# A nanobody against FliT, mutant by mutant

The target was FliT, a flagellar protein from Pseudogulbenkiania. The site was a mostly helical surface, with methionine, histidine and small hydrophobic residues among charged ones.

Target sequence: MDEDVGLSSQVMKLAHITEAMLAAASNAEWERFTELDIERDAHYRQVILEVDAPALANSPELREVLDTVVTQSREIESLLIERCAELQYSLSLTNRQQKLQKIYR

Starting nanobody: QVQLVESGGGLVQAGGSLRLSCAASGITVSSSSMGWYRQAPGKERELVAGILPGNGVTYYADSVKGRFTISRDNAKNTVYLQMNSLKPEDTAVYYCAAWSYSPPNAEYWGQGTQVTVSS

A model of the two together, with the target as the first chain:
Amino acid sequence: MDEDVGLSSQVMKLAHITEAMLAAASNAEWERFTELDIERDAHYRQVILEVDAPALANSPELREVLDTVVTQSREIESLLIERCAELQYSLSLTNRQQKLQKIYR
Amino acid sequence: QVQLVESGGGLVQAGGSLRLSCAASGITVSSSSMGWYRQAPGKERELVAGILPGNGVTYYADSVKGRFTISRDNAKNTVYLQMNSLKPEDTAVYYCAAWSYSPPNAEYWGQGTQVTVSS
Repeated sequence: MDEDVGLSSQVMKLAHITEAMLAAASNAEWERFTELDIERDAHYRQVILEVDAPALANSPELREVLDTVVTQSREIESLLIERCAELQYSLSLTNRQQKLQKIYR
Repeated sequence: QVQLVESGGGLVQAGGSLRLSCAASGITVSSSSMGWYRQAPGKERELVAGILPGNGVTYYADSVKGRFTISRDNAKNTVYLQMNSLKPEDTAVYYCAAWSYSPPNAEYWGQGTQVTVSS
């Protein structure tokens, strides 16, 4: 199914869903944000399995897309911190952001 | 009902150029991830070029970088693939694909257009 298109397709899907999550967070659409985060986790795991230093060294285009994912994930983190302060609850979403930081490395 | 309709394929001499078009209906190109894939006989389908919604971040396979350009025209709801300096190894069926995370979350494919590059 989605496994027959390769790493570059998985990275582009990850980038798209990250952008959609940023838009959802920016618009306070939190149920939508949660649905996207679940789906992003699946793409994130596929990218971790296949991305390594030789793959990144051989594809500057792939690295640029992943750089965008990291930047948008940091923007998402800032929005989550702001929202959690409004809700006056312990932050439960910090671990999702750490998953993306591991893939960038 | 979503449709992606490719056009612009054909037979071309090596070194030549073609522009493929993908006219979309039922989805909005500016809010979807759009990509061009190709499949040569006996080979797996590969992503050739992709463009994200919004700011339009692009991706190109190493084999086409510098020769192919993906673009979109939001007013016409159409995505293009400009293919320059064509080589016989670019011969394939080219497919337009769209991925959307606006409900319903779905992936759509066109029927494909044949590109044949002769030496």

All structures and binding effects described here were computed, and none was measured. Numbering is sequential along each chain and follows no antibody scheme.

In the starting nanobody, S33 of CDR1 and P53 of CDR2 lay against target H16, while L52 covered target M12, A15 and H16. Framework residues Y37, L47 and K65 reached target S9, S8 and E61, respectively. CDR3 contributed W99, Y101, P103 and E107. Each mutant was built on and compared with the reference, meaning the best design so far.

## 1. I51W+Y59F

Predicted affinity fell with I51W+Y59F. Binder I51 had only grazed target M12, whereas Y59 had rested against target S8, M12, E61 and V65. The mutant could not be placed reliably, so either the added bulk at 51 or the missing hydroxyl at 59 could have been responsible.

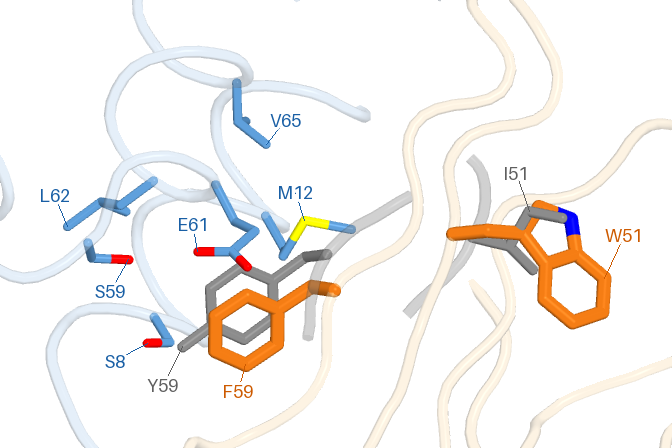
I51W+Y59F is shown near target S8, M12, E61 and V65, with old side chains gray, new ones orange and target residues blue. Each close-up shows one of several predicted models, with close polar atoms joined by dashes; a bond that most other predictions lack is treated as absent in the text.

## 2. Y101R+S102E

Y101R+S102E underperformed the starting design in silico. Binder Y101 had contacted target H16, I17 and E39, with hydrogen bonds to target H43 and, through backbone, R32. Binder S102 had brushed that arginine. A charged residue at 101 may have suited the partly nonpolar patch poorly, but no dependable pose emerged and the substitutions were not separated.

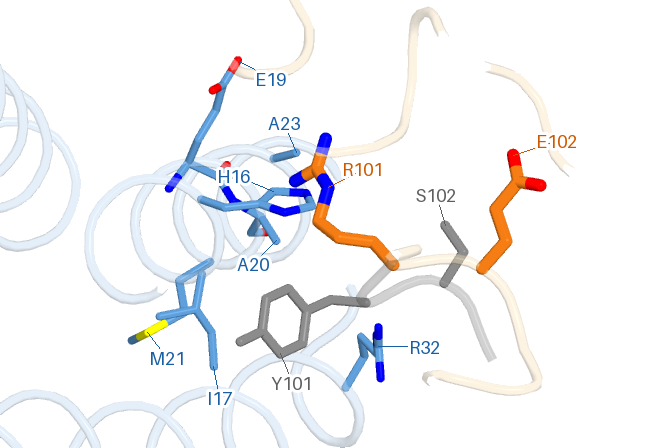
Y101R+S102E is laid onto the earlier pose near target H16, I17 and R32.

## 3. S32Q+P53N

S32Q+P53N was predicted to weaken binding. Binder P53 had leaned on target H16, which binder S32 scarcely reached. Losing the rigid proline ring was a plausible cost, although the new contacts were uncertain and the glutamine may also have mattered.

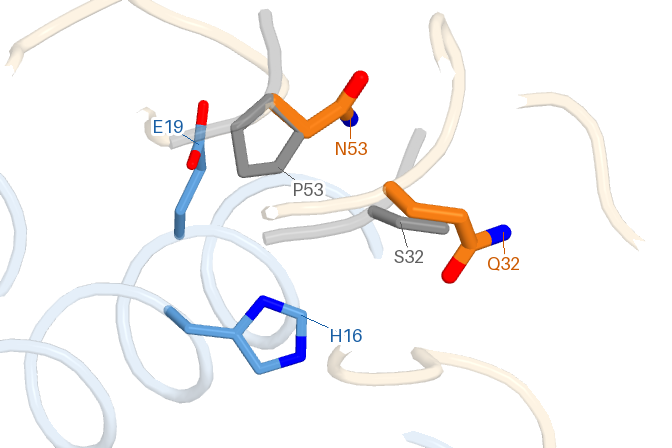
S32Q+P53N appears beside target H16 and E19.

## 4. W99L

On its own, W99L lowered predicted affinity. Binder W99 had made a backbone hydrogen bond with target H16. Leucine could in principle keep such a bond, which suggested that the large indole ring mattered too, but there was no trustworthy pose to confirm this.

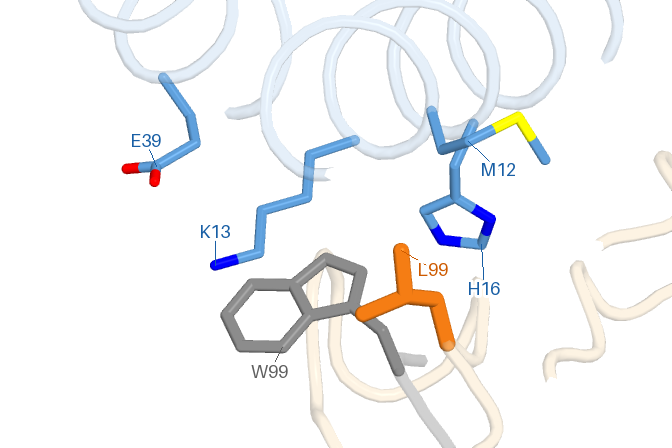
W99L is drawn with target M12, K13, H16 and E39.

## 5. Y101L

Predicted affinity rose sharply with Y101L. Leucine kept the contacts with target H16 and I17 and the backbone hydrogen bond to target R32, while giving up tyrosine's reach to target E39 and H43. Elsewhere, binder W99 settled against target H16 and I17, and binder N55 gained a hydrogen bond to target E19.

The smaller side chain probably let its neighbors fit more closely, outweighing the lost polar contact. This mutant became the reference.

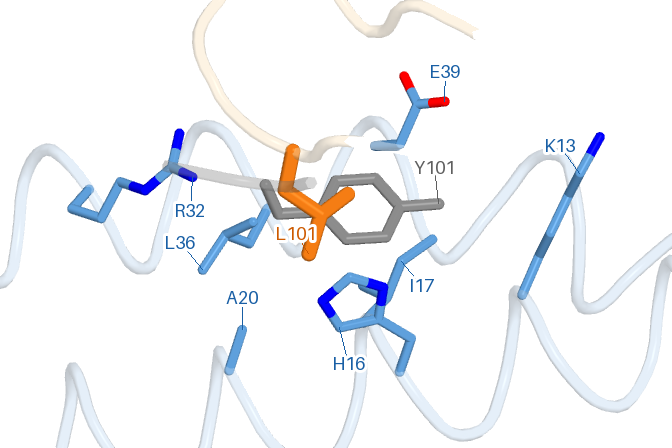
Y101L is shown among target H16, I17, R32 and E39.

## 6. P53A+L101G

P53A+L101G had much lower predicted affinity than the new reference. Both positions lost their contact with target H16: alanine merely skimmed target E19, and glycine kept only the backbone bond to target R32. Binder W99 also left target I17 and H43, and binder N55 lost a hydrogen bond to target E19. New contacts, including binder P104 with target L36, apparently could not replace the missing nonpolar surface.

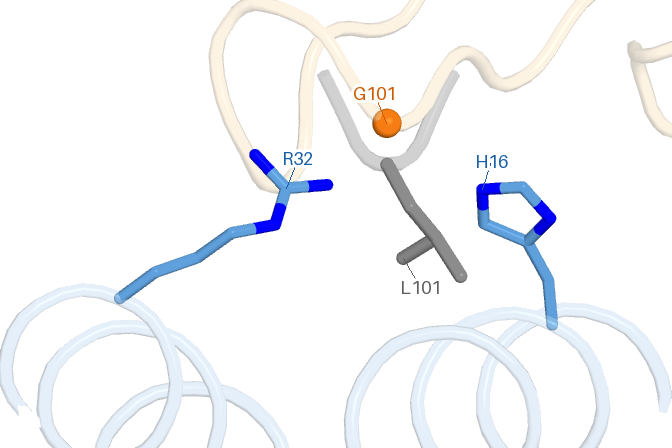
L101G appears near target H16 and R32, with the old binder laid onto the new pose.

## 7. L52F

L52F was predicted to weaken binding greatly. Leucine had fitted against target M12, A15 and H16, neighbors on one helical face. Phenylalanine is also hydrophobic, so its larger, flatter shape was the likely problem, though the mutant's placement was too uncertain to show a clash.

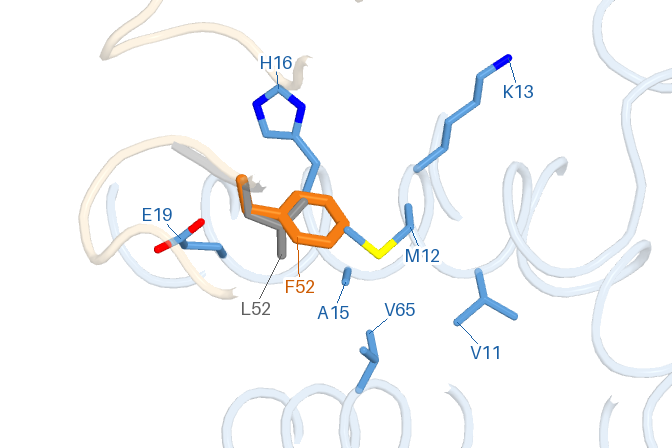
L52F is overlaid on the earlier pose beside target M12, A15 and H16.

## 8. S31H+S102F

With S31H+S102F, predicted affinity fell steeply. Binder S31 had made only glancing contact with target H16, as had binder S102 with target R32. Those slight contacts did not explain so large a loss, and no reliable model showed where the new rings went.

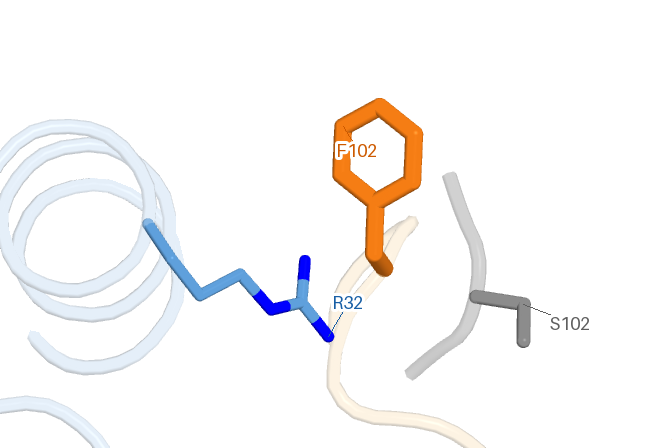
S102F is laid onto the earlier pose next to target R32.

## 9. P104V

P104V underperformed by a wide margin in silico. Binder P104 had no persistent target contact, and the mutant's pose was unresolved, so contacts offered no explanation. Because proline restricts the backbone, it may have helped hold CDR3 in shape.

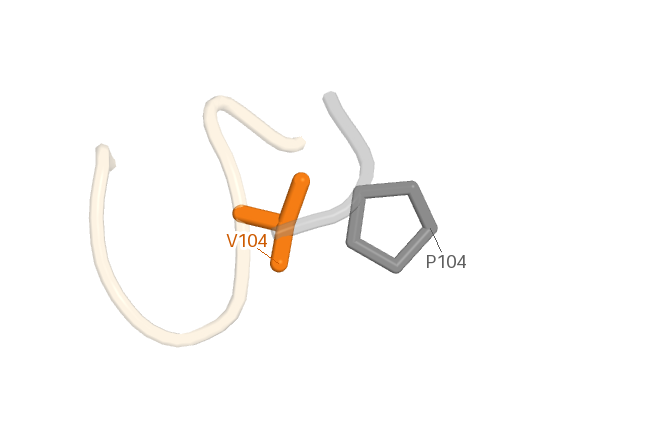
P104V is shown with no target residue close enough to draw.

## 10. P53R

Predicted affinity was lower with P53R. Arginine lay against target E19, without a salt bridge, in place of proline's contact with target H16. Binder N55 lost a hydrogen bond to target E19, and binder W99 lost contact with target I17 and H43. Gains such as binder L101 meeting target A20 seemed insufficient to offset this disruption.

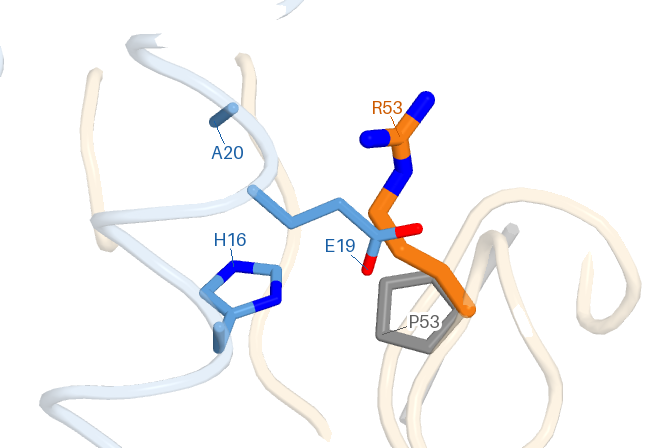
P53R is drawn with target H16, E19 and A20.

## 11. L101M

L101M brought a large fall in predicted affinity. Leucine had nestled against target H16 and I17, whereas the methionine mutant could not be positioned with confidence. Since both side chains are nonpolar and similar in size, the patch appeared to prefer leucine's compact, branched shape to a flexible chain.

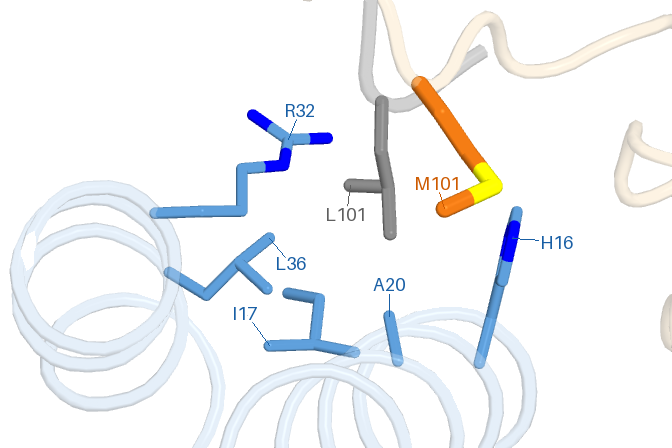
L101M is superimposed on the earlier pose near target H16, I17 and R32.

## 12. V57I+W99L

V57I+W99L was predicted to weaken binding substantially. Binder V57 had only skirted target M12 and V65, but W99 by now spanned target K13, H16, I17 and H43. Leucine probably could not cover that surface. This agreed with the earlier W99L result, although the pose was uncertain and V57I may have added to the loss.

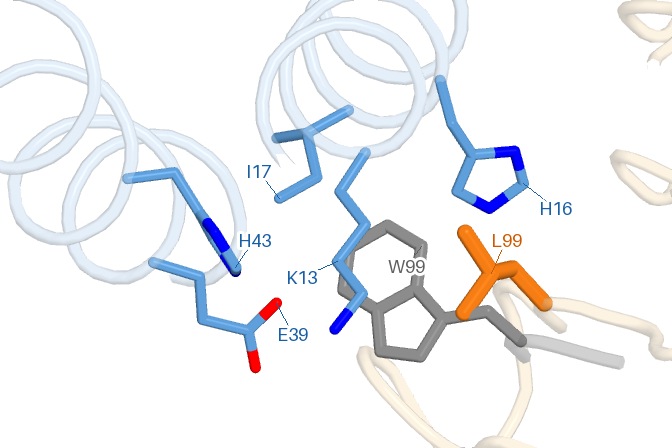
W99L appears among target K13, H16, I17 and H43.

## 13. Y59R+L101F

Predicted affinity was far lower for Y59R+L101F. Binder Y59 had covered target S8, M12, E61 and L62, while binder L101 had met target H16 and I17. Arginine brought charge to a partly hydrophobic patch, and phenylalanine restored aromatic bulk at 101. Either could have hurt, and no credible pose distinguished them.

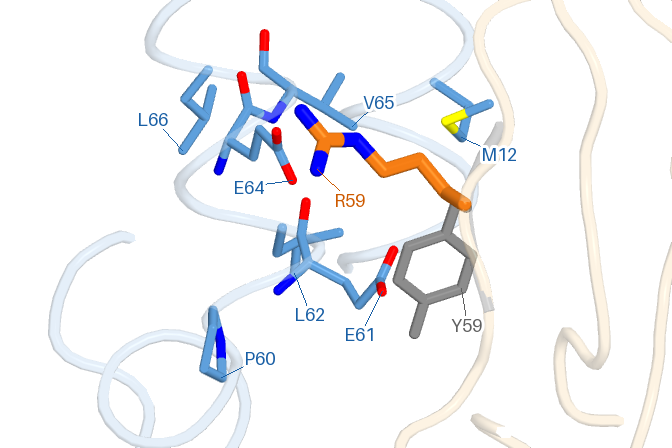
Y59R is laid onto the earlier pose near target M12, E61, L62 and V65.

## 14. E107D

E107D left predicted affinity about unchanged. Like glutamate, aspartate formed a salt bridge with target K13 while sitting near the like charge of target D2. Shortening the side chain seemed to preserve that balance, and the substitution was not carried forward.

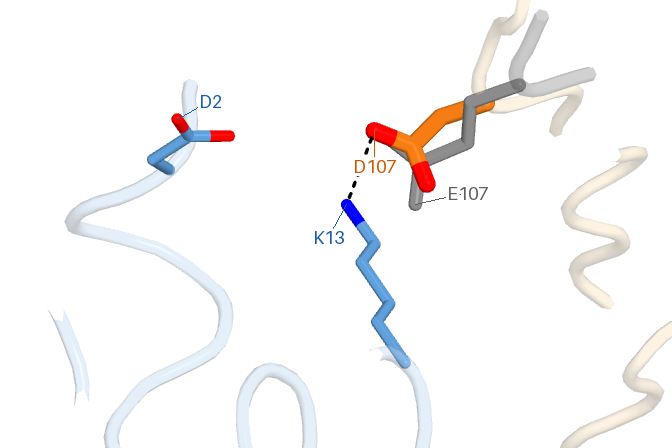
E107D is shown with target D2 and K13.

## 15. N55S+S100D

N55S+S100D outperformed the reference in silico. Serine at 55 still hydrogen-bonded to target E19, although the backbone bond was absent in this model, and binder L52 gained contact with the same glutamate. Position 100 had no stable target contact before or after. A closer fit of CDR2 was one possible reason, but neither substitution was tested alone. Both joined Y101L in the reference.

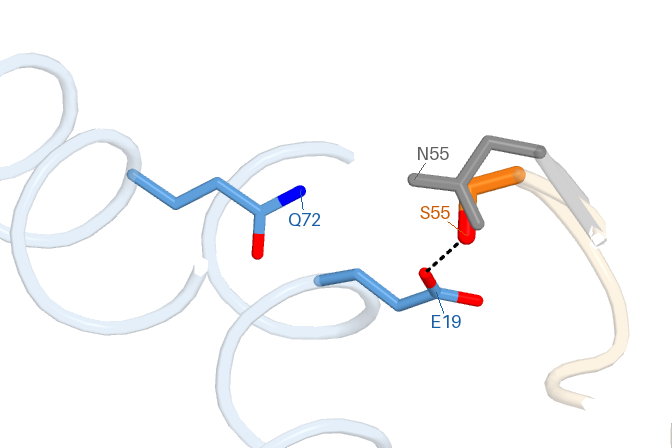
N55S is drawn beside target E19 and Q72.

## 16. G54L+S102D

G54L+S102D was predicted to strengthen binding. Leucine kept glycine's backbone hydrogen bond to target E19 and added packing against that residue, whose side chain has a nonpolar stem. Aspartate turned a marginal contact with target R32 into a salt bridge. Binder N105 also switched to a backbone hydrogen bond with target E39. The packing and the charge pairing could each have helped, and both substitutions entered the reference.

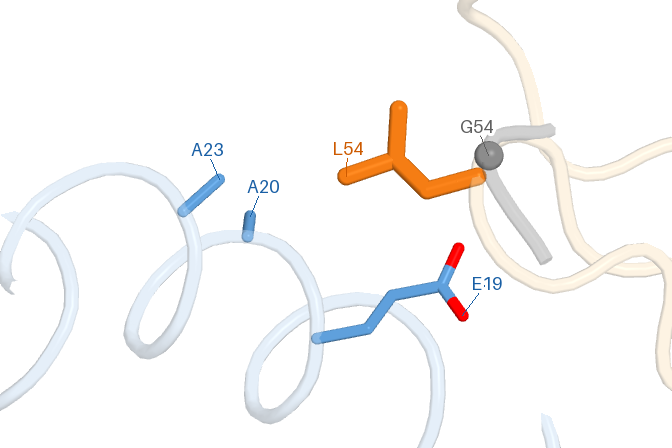
G54L appears alongside target E19, A20 and A23.

## 17. D102W

Predicted affinity fell with D102W. Tryptophan lay against target R32 but gave up the salt bridge, and binder W99 lost contact with target H43. New hydrogen bonds from binder S33 and N105, to target H16 and E39 respectively, did not compensate. This suggested that charge pairing served position 102 better than aromatic bulk.

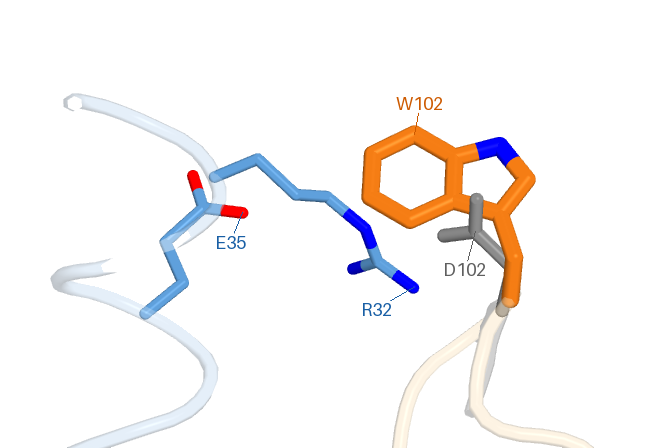
D102W is shown near target R32 and E35.

## 18. G50N

G50N performed about as well as the reference in silico. Asparagine rested against target M12, which glycine had hardly reached. The added contact may have been offset by the cost of placing a polar amide beside methionine, and glycine was retained.

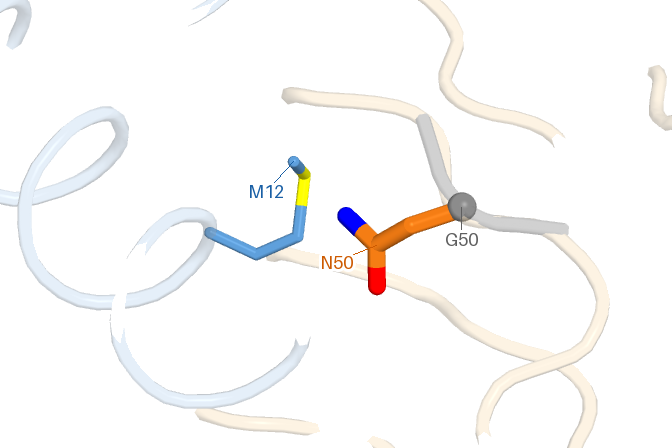
G50N is drawn next to target M12.

## 19. A106K

Predicted affinity held roughly steady with A106K. Neither alanine nor lysine engaged the target consistently, which probably explained why the added length and charge were tolerated. Binder L101 lost a contact with target L36 at no evident cost, and the reference stayed as it was.

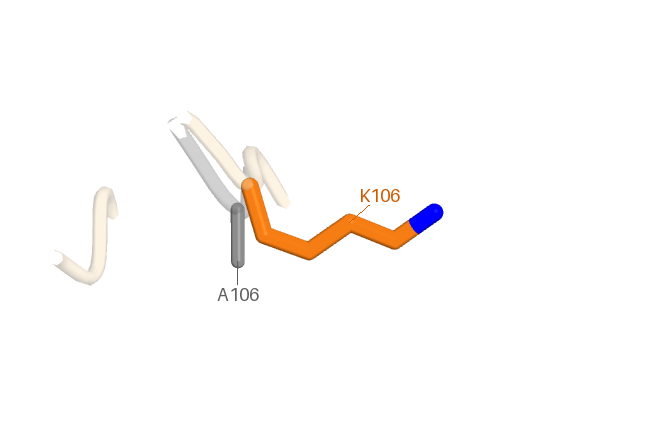
A106K is shown with no target residue near enough to include.

## The final design and what the target wants

The best design was mutant 16, carrying G54L+N55S+S100D+Y101L+S102D. Its predicted affinity was far higher than that of the starting nanobody, and its interface was modelled with moderate confidence.

Final sequence: QVQLVESGGGLVQAGGSLRLSCAASGITVSSSSMGWYRQAPGKERELVAGILPLSGVTYYADSVKGRFTISRDNAKNTVYLQMNSLKPEDTAVYYCAAWDLDPPNAEYWGQGTQVTVSS

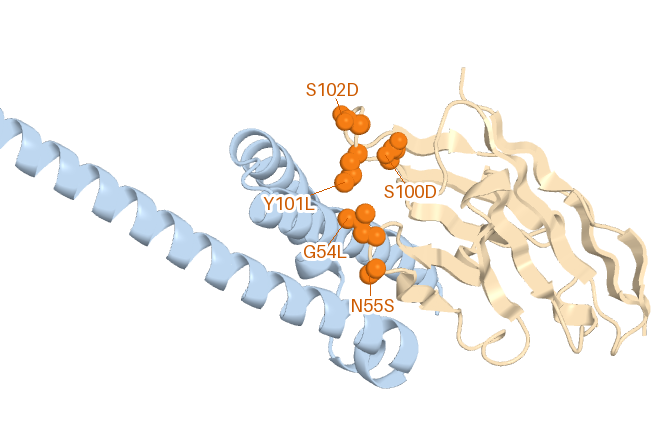
The whole final complex shows the target in pale blue and the binder in pale orange, with side chains that differ from the start as orange spheres.

The predictions favored a closely fitted, largely nonpolar center around target M12, H16 and I17. The binder supplied it with leucine at 52, proline at 53, a broad tryptophan at 99 and a branched leucine at 101. Single substitutions supported each choice, and Y101L was the only gain traced to one change.

Around that center, the favored design met the target's charges with polar or oppositely charged partners. Binder S55 hydrogen-bonded to target E19, with binder L54 lying alongside. Binder D102, E107 and K65 formed salt bridges with target R32, K13 and E61, respectively, and either acid served at 107. Binder Y59 covered the patch around target M12, L62 and V65. The evidence for binder positions 54, 55, 59 and 100 came only from paired substitutions, and K65 was never varied.

The predictions argued against aromatic bulk at binder positions 52, 101 and 102, against shrinking W99, and against replacing the prolines at 53 and 104. Even methionine was a poor substitute for L101, so at the center of this site they favored side chains of a particular shape as well as hydrophobic character.